# Reshaping an antibody against NusA

The starting design was an antibody Fv that found no convincing position in models with its target, the probable transcription termination protein NusA from Halococcus morrhuae. All structures and outcomes here came from computation rather than laboratory measurement.

The target: MRVTLSDTALRHIALFEDVTGASAVDCLVDDDRVCFLVATGEMSDAIGPDGTTVEQVEERLDKRVSLVENADTAELFVANALAPAVVHNVTISENASTVAYAEVDRADTGVAIGRDGETIETARRLAERQFDIDDIELA

The starting antibody: VH: EVQLVQSGAEVKKPGSSVKVSCKASGGTFSRYAIGWVRQAPGQGLEWMGGIIPILGRADYAQKFQGRVTITADESTTTAYMELSGLTSDDTAVYYCARDYYGSGFDYWGQGTTVTVSS VL: EIVLTQSPDFQSVTPKEKVTITCRASQRIGSYLHWYQQKPDQPPKLLIKYASYSISGVPSRFSGSGSGTDFTLTINGLEAEDAGTYYCHQSYSLPWTFGPGTKVDIK

Predicted complex (target, then binder):
Amino acid sequence: MRVTLSDTALRHIALFEDVTGASAVDCLVDDDRVCFLVATGEMSDAIGPDGTTVEQVEERLDKRVSLVENADTAELFVANALAPAVVHNVTISENASTVAYAEVDRADTGVAIGRDGETIETARRLAERQFDIDDIELA
Amino acid sequence: EVQLVQSGAEVKKPGSSVKVSCKASGGTFSRYAIGWVRQAPGQGLEWMGGIIPILGRADYAQKFQGRVTITADESTTTAYMELSGLTSDDTAVYYCARDYYGSGFDYWGQGTTVTVSS
Amino acid sequence: EIVLTQSPDFQSVTPKEKVTITCRASQRIGSYLHWYQQKPDQPPKLLIKYASYSISGVPSRFSGSGSGTDFTLTINGLEAEDAGTYYCHQSYSLPWTFGPGTKVDIK
């Protein structure tokens, strides 16, 4: 386990795994939403047919749920965290801080940011936790 | 199959301490929480606290903070609950039970009767 | 601390009849509610987890429903062996708490 999980995060992961059959390696818990970092290759189990499995998780948690697929490299990880936005390239810059520059398709900049910035903020939080990336900038 | 076997019944005087053991077998020990639940005669169930052995982290109900200590020994697959400053209100059956991160207590020990009297 | 209440406190039921037990939480707990059966001088036994998930080895006449604050345990066709006390339990937040119990007797 690469990160420290709170008691609440651990309980939500256990429920997620029971409902979906997929594994989660991290969990961000907010007042009204939860984000699961899903083990690589297990996103379709987590989502289920027409999204019905993830909807069951939402009902049981009484919170909105978002899913991000885990990856072994920082570049792929950042691209996954901005899905479904099309990411052409990710460059990691390591100067005074570590910043990921994601080249997002022009049509998808809004998708990468998400409503009220939720997607980009979630991506930043996960990238910091998993790869010590200080920020993500859309290029 | 998973089994939880507890230490035997105890009779204690007020002001003393009791330490109850819970030996787990037949399954994974370190990733499952061992919780402690007590039941006074004719009363309901009361959660006291629990421990996840691999994390070494114990949580306690506020009512028992300062009086209860819950520990686990991975080498013997045994959890312990020690309750100090006993009064007659502590007379109860004490259960250990296994839980996976709040999914419910799926296996229970047989219970340990603790009687506090002078 | 989350308070669970149960209704009724007890009921005496003819075999083969349907038993309904309710549990109400003092705040929303999603589906973090579990049901147990306890027979005299025995430890509790888990019947239903996460409000509605069945447990291997538990007869299918036991079912659970609800989420949020209102939960129901149903025994559809009571058997003599089902006599005992039934408890709900929340694992949404610490400290974990149990309902006061519902005693079910056979007429």

HC and LC mark the antibody's heavy and light chains, each numbered sequentially as shown.

## Round 1

When HC Ala33Asn + LC Ser52Asp + LC Tyr53Gln was modeled, the complex was destabilized. The changes made CDR-H1 and CDR-L2 more polar, but neither version docked reliably, so no contacts could explain the loss. The starting design remained the current lead.

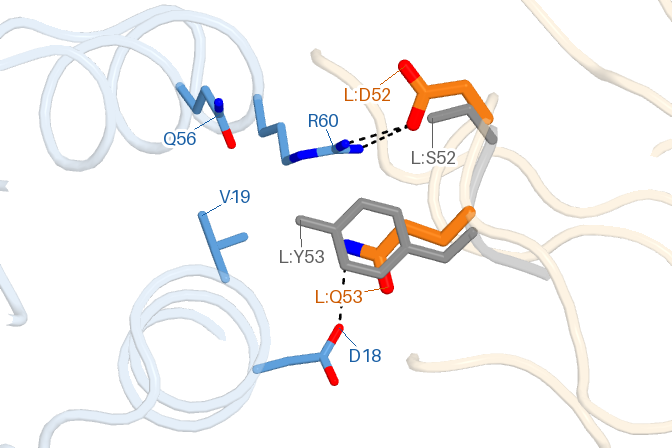
LC Tyr53Gln + LC Ser52Asp, with old side chains in gray, new ones in orange, and target Asp18, Val19, Gln56 and Arg60 in blue. These views use one predicted model apiece and draw its polar contacts as dashes; a bond that most other predictions lack is treated as absent in the text.

## Round 2

With LC Tyr53Gln + LC Ser93Asp applied, predicted binding was reduced. An amide replaced a ring in CDR-L2, and CDR-L3 gained an acid. The antibody's placement stayed too uncertain to interpret, and both changes were dropped.

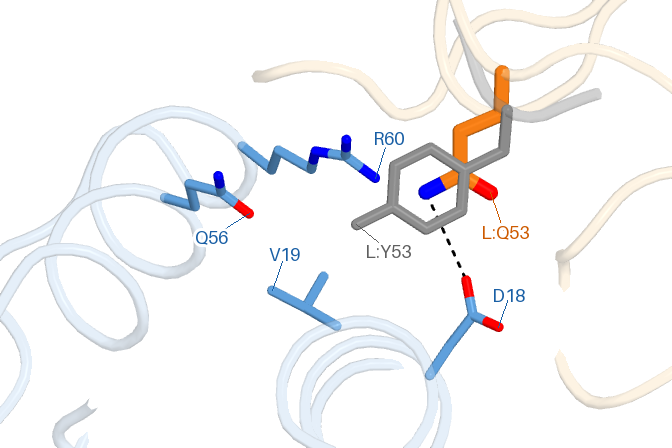
LC Tyr53Gln beside target Asp18, Val19, Gln56 and Arg60.

## Round 3

The modeled grip of the HC Gly50Tyr + LC Leu94Thr + LC Trp96Tyr variant tightened dramatically. For the first time, the antibody had a defined seat, against a helix near the target's N-terminus. HC Tyr50, in CDR-H2, hydrogen-bonded to target Asp7. In CDR-L3, LC Tyr96 lay against target Arg11, which LC Thr94 just grazed.

Tyrosine offered a hydroxyl that glycine lacked, and the smaller ring at LC 96 may have made room for the arginine. No single change could claim the credit, and all three entered the current lead.

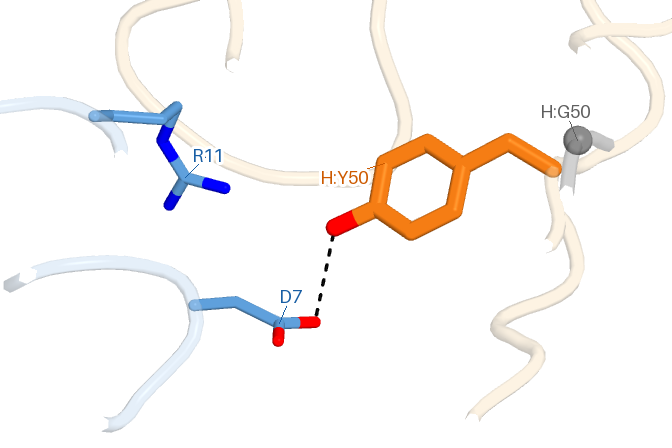
HC Gly50Tyr with target Asp7 and Arg11.

## Round 4

As for LC Tyr53Lys, the antibody was predicted to bind about as well as before. The CDR-L2 tyrosine had rested against target Asp18 and Arg60. Lysine formed a salt bridge with the first and still leaned on the second. Losing the ring, or bringing a positive charge near arginine, may have offset the new attraction. Tyrosine stayed.

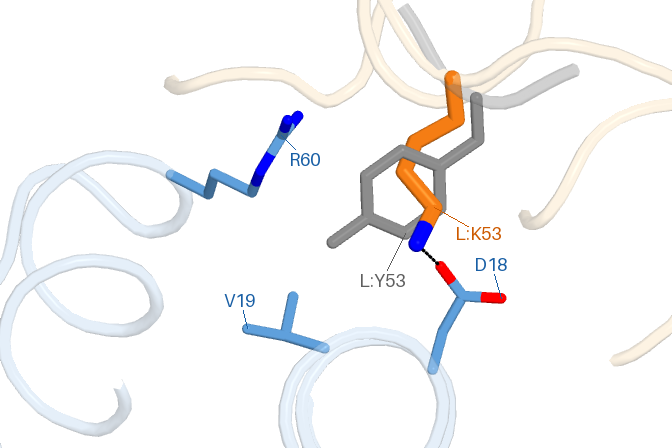
LC Tyr53Lys with target Asp18, Val19 and Arg60.

## Round 5

When HC Asp59Arg + LC His89Gln was modeled, the complex was stabilized. In CDR-H2, HC Asp59 had placed its negative charge close to target Asp7. Arginine instead nestled against that acid and formed a salt bridge. LC 89, in CDR-L3, made no lasting target contact in either form, so turning repulsion into attraction seemed the likelier explanation. Both changes were carried forward.

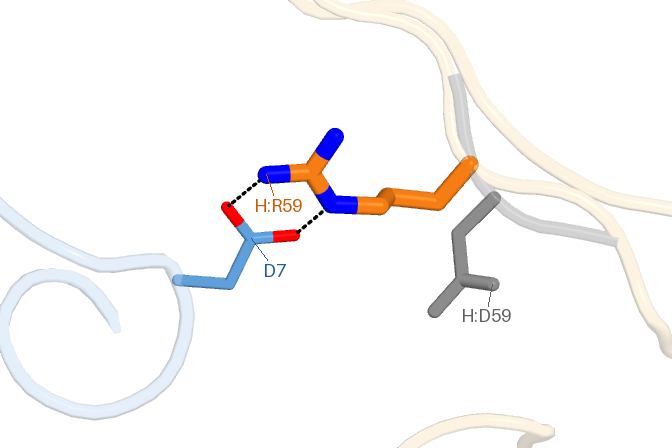
HC Asp59Arg with target Asp7.

## Round 6

With HC Gly27Tyr + LC Tyr53Gln + LC Ser93Glu applied, predicted binding was roughly maintained. HC 27, in CDR-H1, stayed off the interface, and LC Glu93 only brushed target Arg11, as serine had. LC Gln53 traded packing against target Asp18 for a hydrogen bond and kept touching Arg60. However, LC Tyr50 and LC Ser52 lost their hydrogen bonds to that arginine, perhaps canceling any benefit. The current lead stood.

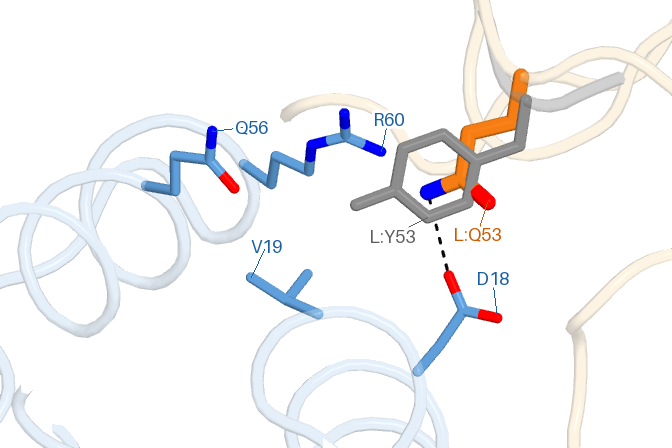
LC Tyr53Gln among target Asp18, Val19, Gln56 and Arg60.

## Round 7

The computed grip of the HC Ser30Thr + HC Ile54Ser + LC Tyr53Gln + LC Ser93Glu variant loosened sharply. The light chain behaved as in round 6, gaining a hydrogen bond to target Asp18 and losing those to Arg60, while HC Tyr101 newly touched target Ala14.

That comparison cast suspicion on the changes in CDR-H1 and CDR-H2. Yet neither position engaged the target consistently before or after, so the contacts left the large loss unexplained. Nothing was kept.

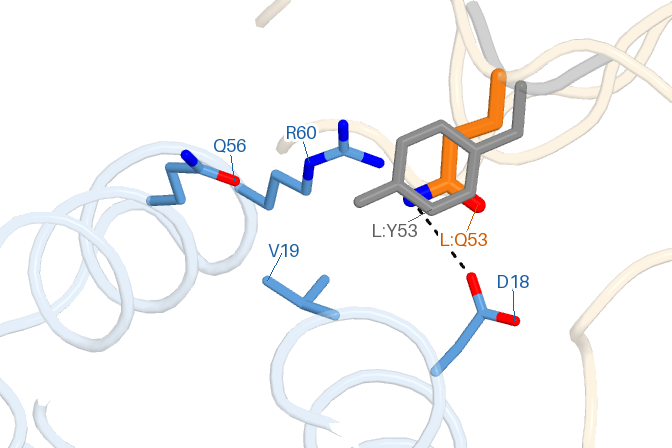
LC Tyr53Gln with target Asp18, Val19, Gln56 and Arg60.

## Round 8

As for LC Tyr53Lys + LC Ser93Asp, the antibody ended up binding slightly worse in the prediction. LC Lys53 preserved the packing against target Asp18 and Arg60 and added a salt bridge to the acid. LC Asp93 turned a glancing contact with target Arg11 into another salt bridge, and HC Tyr101 also settled against that arginine. These gains did not explain the dip, although exposed charge pairs often barely repay the cost of shedding water. Both changes were set aside.

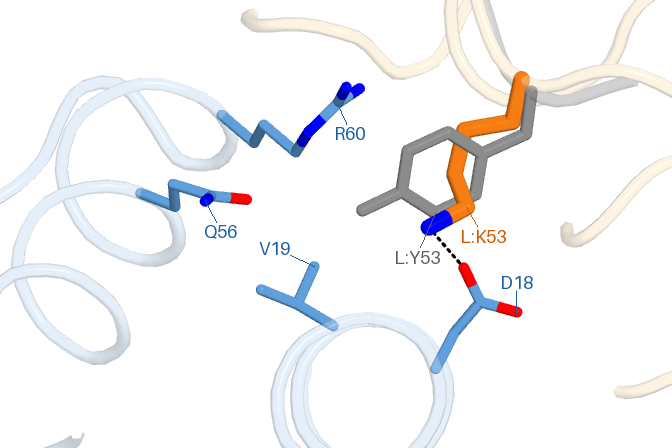
LC Tyr53Lys beside target Asp18, Val19, Gln56 and Arg60.

## Round 9

When HC Ala33Asn + HC Asp99Glu + LC Tyr53Gln was modeled, the complex was destabilized. Neither HC 33 in CDR-H1 nor HC 99 in CDR-H3 held the target, before or after. LC Gln53 hydrogen-bonded to target Asp18 but gave up the tyrosine's packing.

Elsewhere, CDR-H2 gained contacts with target Asp7, Leu10 and Arg11. Meanwhile, HC Arg57 lost its hydrogen bond to target Leu5, LC Tyr50 its bond to target Arg60, and LC Tyr32 its packing against target Arg11. The changes may have shifted the antibody's seating, and none was retained.

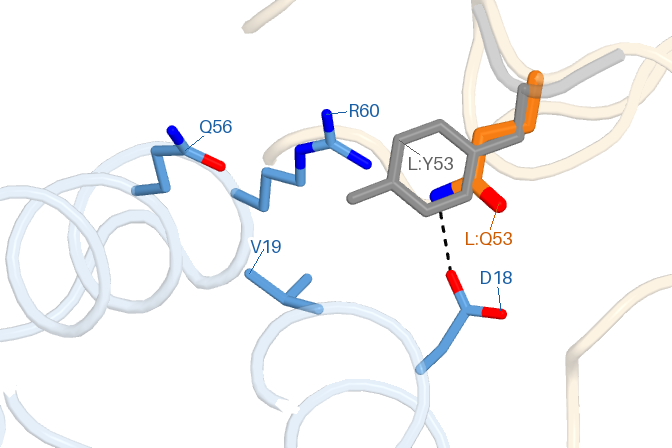
LC Tyr53Gln near target Asp18, Val19, Gln56 and Arg60.

## Round 10

With HC Ala33Asn + LC Ser52Asp + LC Tyr53Gln + LC Ser93Asp + LC Thr94Leu applied, predicted binding was enhanced. LC Asp52 replaced serine's hydrogen bond to target Arg60 with a salt bridge, while LC Gln53 exchanged ring packing for a hydrogen bond to target Asp18. LC Asp93 formed a salt bridge with target Arg11, which serine had scarcely reached. The restored LC Leu94 lay against target Asp7, whereas threonine had only skimmed Arg11. LC Arg28 also met target Asp62, and HC Asn33 remained off the interface.

Matching acids to both target arginines plausibly helped, though no change was isolated. Several had appeared in losing rounds, suggesting that their value depended on the surrounding design. This variant became the current lead.

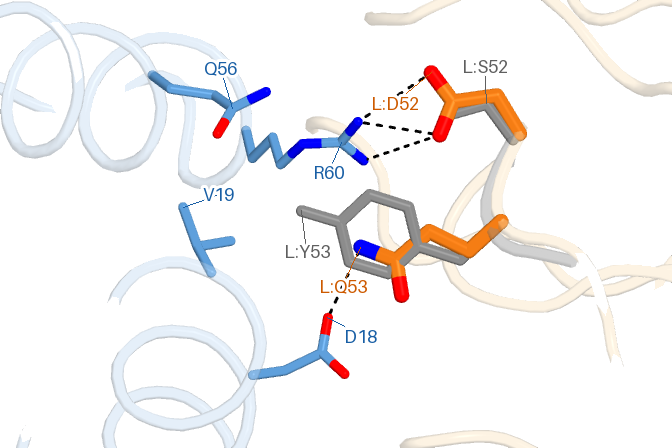
LC Tyr53Gln + LC Ser52Asp with target Asp18, Val19, Gln56 and Arg60.

## Round 11

The modeled grip of the HC Asn33Gln + LC Leu94Thr variant probably loosened. Neither amide at HC 33 made a lasting target contact. At LC 94, threonine surrendered leucine's packing against target Asp7 for a faint touch on Arg11. Leucine's longer reach may have mattered, but the paired changes and uncertain outcome kept that tentative. The current lead was unchanged.

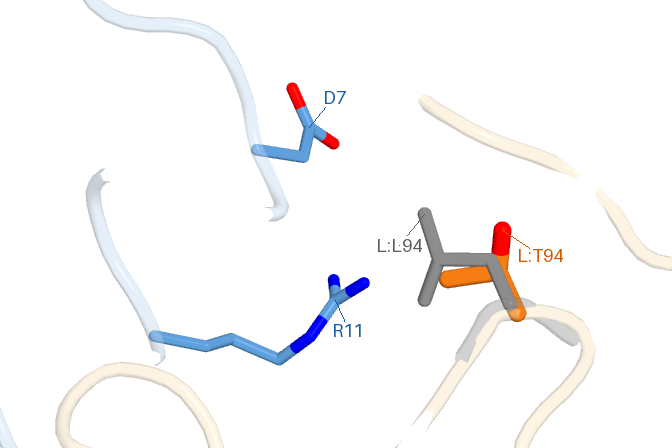
LC Leu94Thr with target Asp7 and Arg11.

## Round 12

As for HC Arg57Ser + LC Gly30Glu, the antibody was predicted to bind far worse. HC Arg57, in CDR-H2, had made a salt bridge with target Asp7 and a hydrogen bond to the backbone of target Leu5. Serine did neither. In CDR-L1, LC Gly30 had lightly touched target Arg60, Leu61 and Asp62. Glutamate pressed on that leucine and brought its negative charge near the aspartate.

HC Tyr50 and HC Arg59 also lost contacts with target Asp7, as did LC Arg28 with target Asp62. New heavy-chain contacts with target Leu10 and Glu17 apparently could not compensate. Either change could have done harm, and both were discarded.

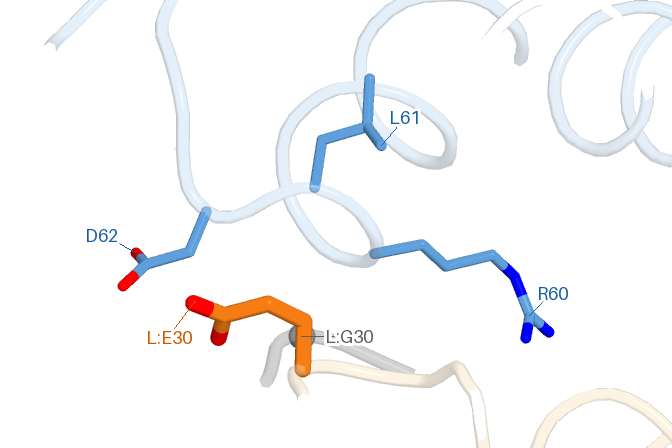
LC Gly30Glu with target Arg60, Leu61 and Asp62.

## Round 13

When LC Gly30Asp was modeled alone, the complex was severely destabilized. Like glutamate, aspartate lay against target Leu61, close to the negative charge of Asp62. Although some new contacts formed, hydrogen bonds disappeared across the interface: HC Tyr50 to target Asp7, LC Tyr32 to target Arg11, and LC Gln53 to target Asp18.

An acid here was thus enough for a large predicted loss, perhaps through repulsion, added bulk or the loss of glycine's backbone freedom. Glycine stayed.

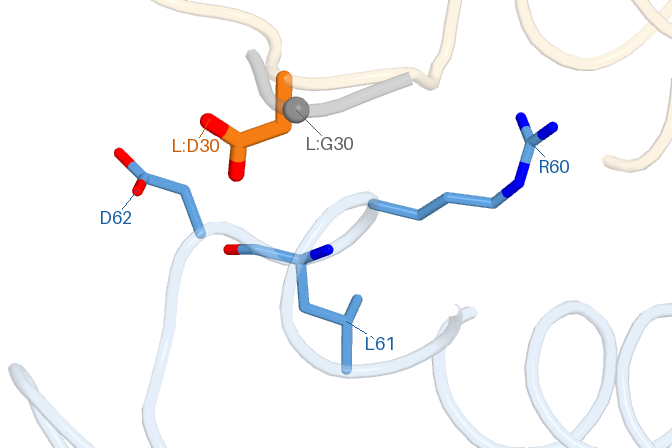
LC Gly30Asp with target Arg60, Leu61 and Asp62.

## Round 14

With LC Gln53Lys + LC Asp93Glu applied, computed binding was essentially maintained. Lysine replaced the hydrogen bond to target Asp18 with packing and a salt bridge, but sat near the positive charge of target Arg60. The longer acid at LC 93 lost the salt bridge to target Arg11 and hardly touched it. Gains and losses may have balanced, and the current lead stood.

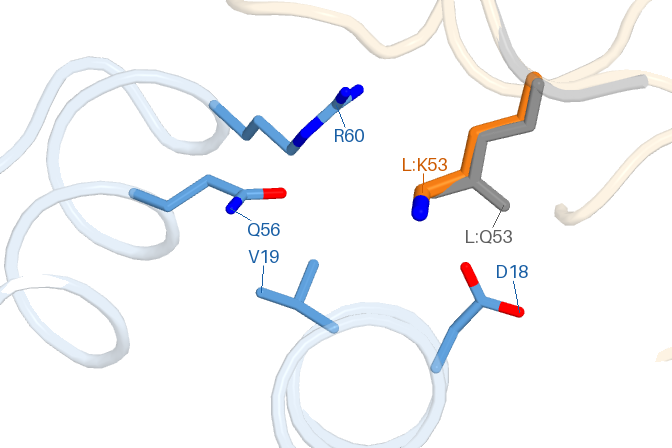
LC Gln53Lys with target Asp18, Val19, Gln56 and Arg60.

## Round 15

The predicted grip of the LC Gln89His variant neither tightened nor loosened appreciably. Neither residue kept contact with the target. This reversal supported the inference that HC Asp59Arg had driven the gain in round 5. Glutamine was retained.

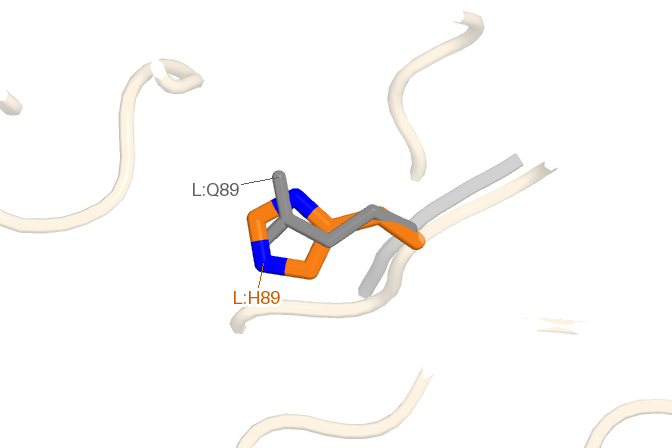
LC Gln89His, with no target residue near enough to draw.

## What the target wanted

The best design came from round 10, with a confidently modeled interface and far better predicted binding than the start. It carried HC Ala33Asn + Gly50Tyr + Asp59Arg and LC Ser52Asp + Tyr53Gln + His89Gln + Ser93Asp + Trp96Tyr.

Its sequence: VH: EVQLVQSGAEVKKPGSSVKVSCKASGGTFSRYNIGWVRQAPGQGLEWMGYIIPILGRARYAQKFQGRVTITADESTTTAYMELSGLTSDDTAVYYCARDYYGSGFDYWGQGTTVTVSS VL: EIVLTQSPDFQSVTPKEKVTITCRASQRIGSYLHWYQQKPDQPPKLLIKYADQSISGVPSRFSGSGSGTDFTLTINGLEAEDAGTYYCQQSYDLPYTFGPGTKVDIK

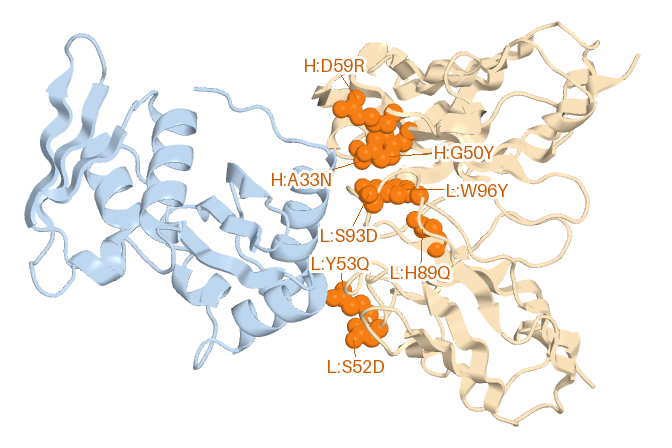
The final complex, with the target in pale blue, the antibody in pale orange, and side chains differing from the start as orange spheres.

The predictions favored surrounding target Asp7 with arginines at HC 57 and 59, a tyrosine hydroxyl at HC 50 and, less certainly, leucine at LC 94. Target Arg11 was held by an aromatic ring at LC 96, aspartate at LC 93 and the CDR-L3 backbone. Target Arg60 paired with an acid at LC 52, and target Asp18 with LC Lys49 and a hydrogen-bond donor at LC 53, where lysine offered no clear advantage.

Unchanged residues supplied much of the rest. LC Tyr32 and LC Tyr50 covered target Leu15 and its neighbors, HC Tyr100 and HC Tyr101 covered target Ala14 and Leu10, and LC Arg28 paired with target Asp62.

The predictions argued most clearly against replacing LC Gly30 with an acid, and more tentatively against an acid at HC 59 or shortening HC Arg57. They favored tyrosine packing bordered by complementary charges, with the antibody's acids kept away from target Asp7 and Asp62.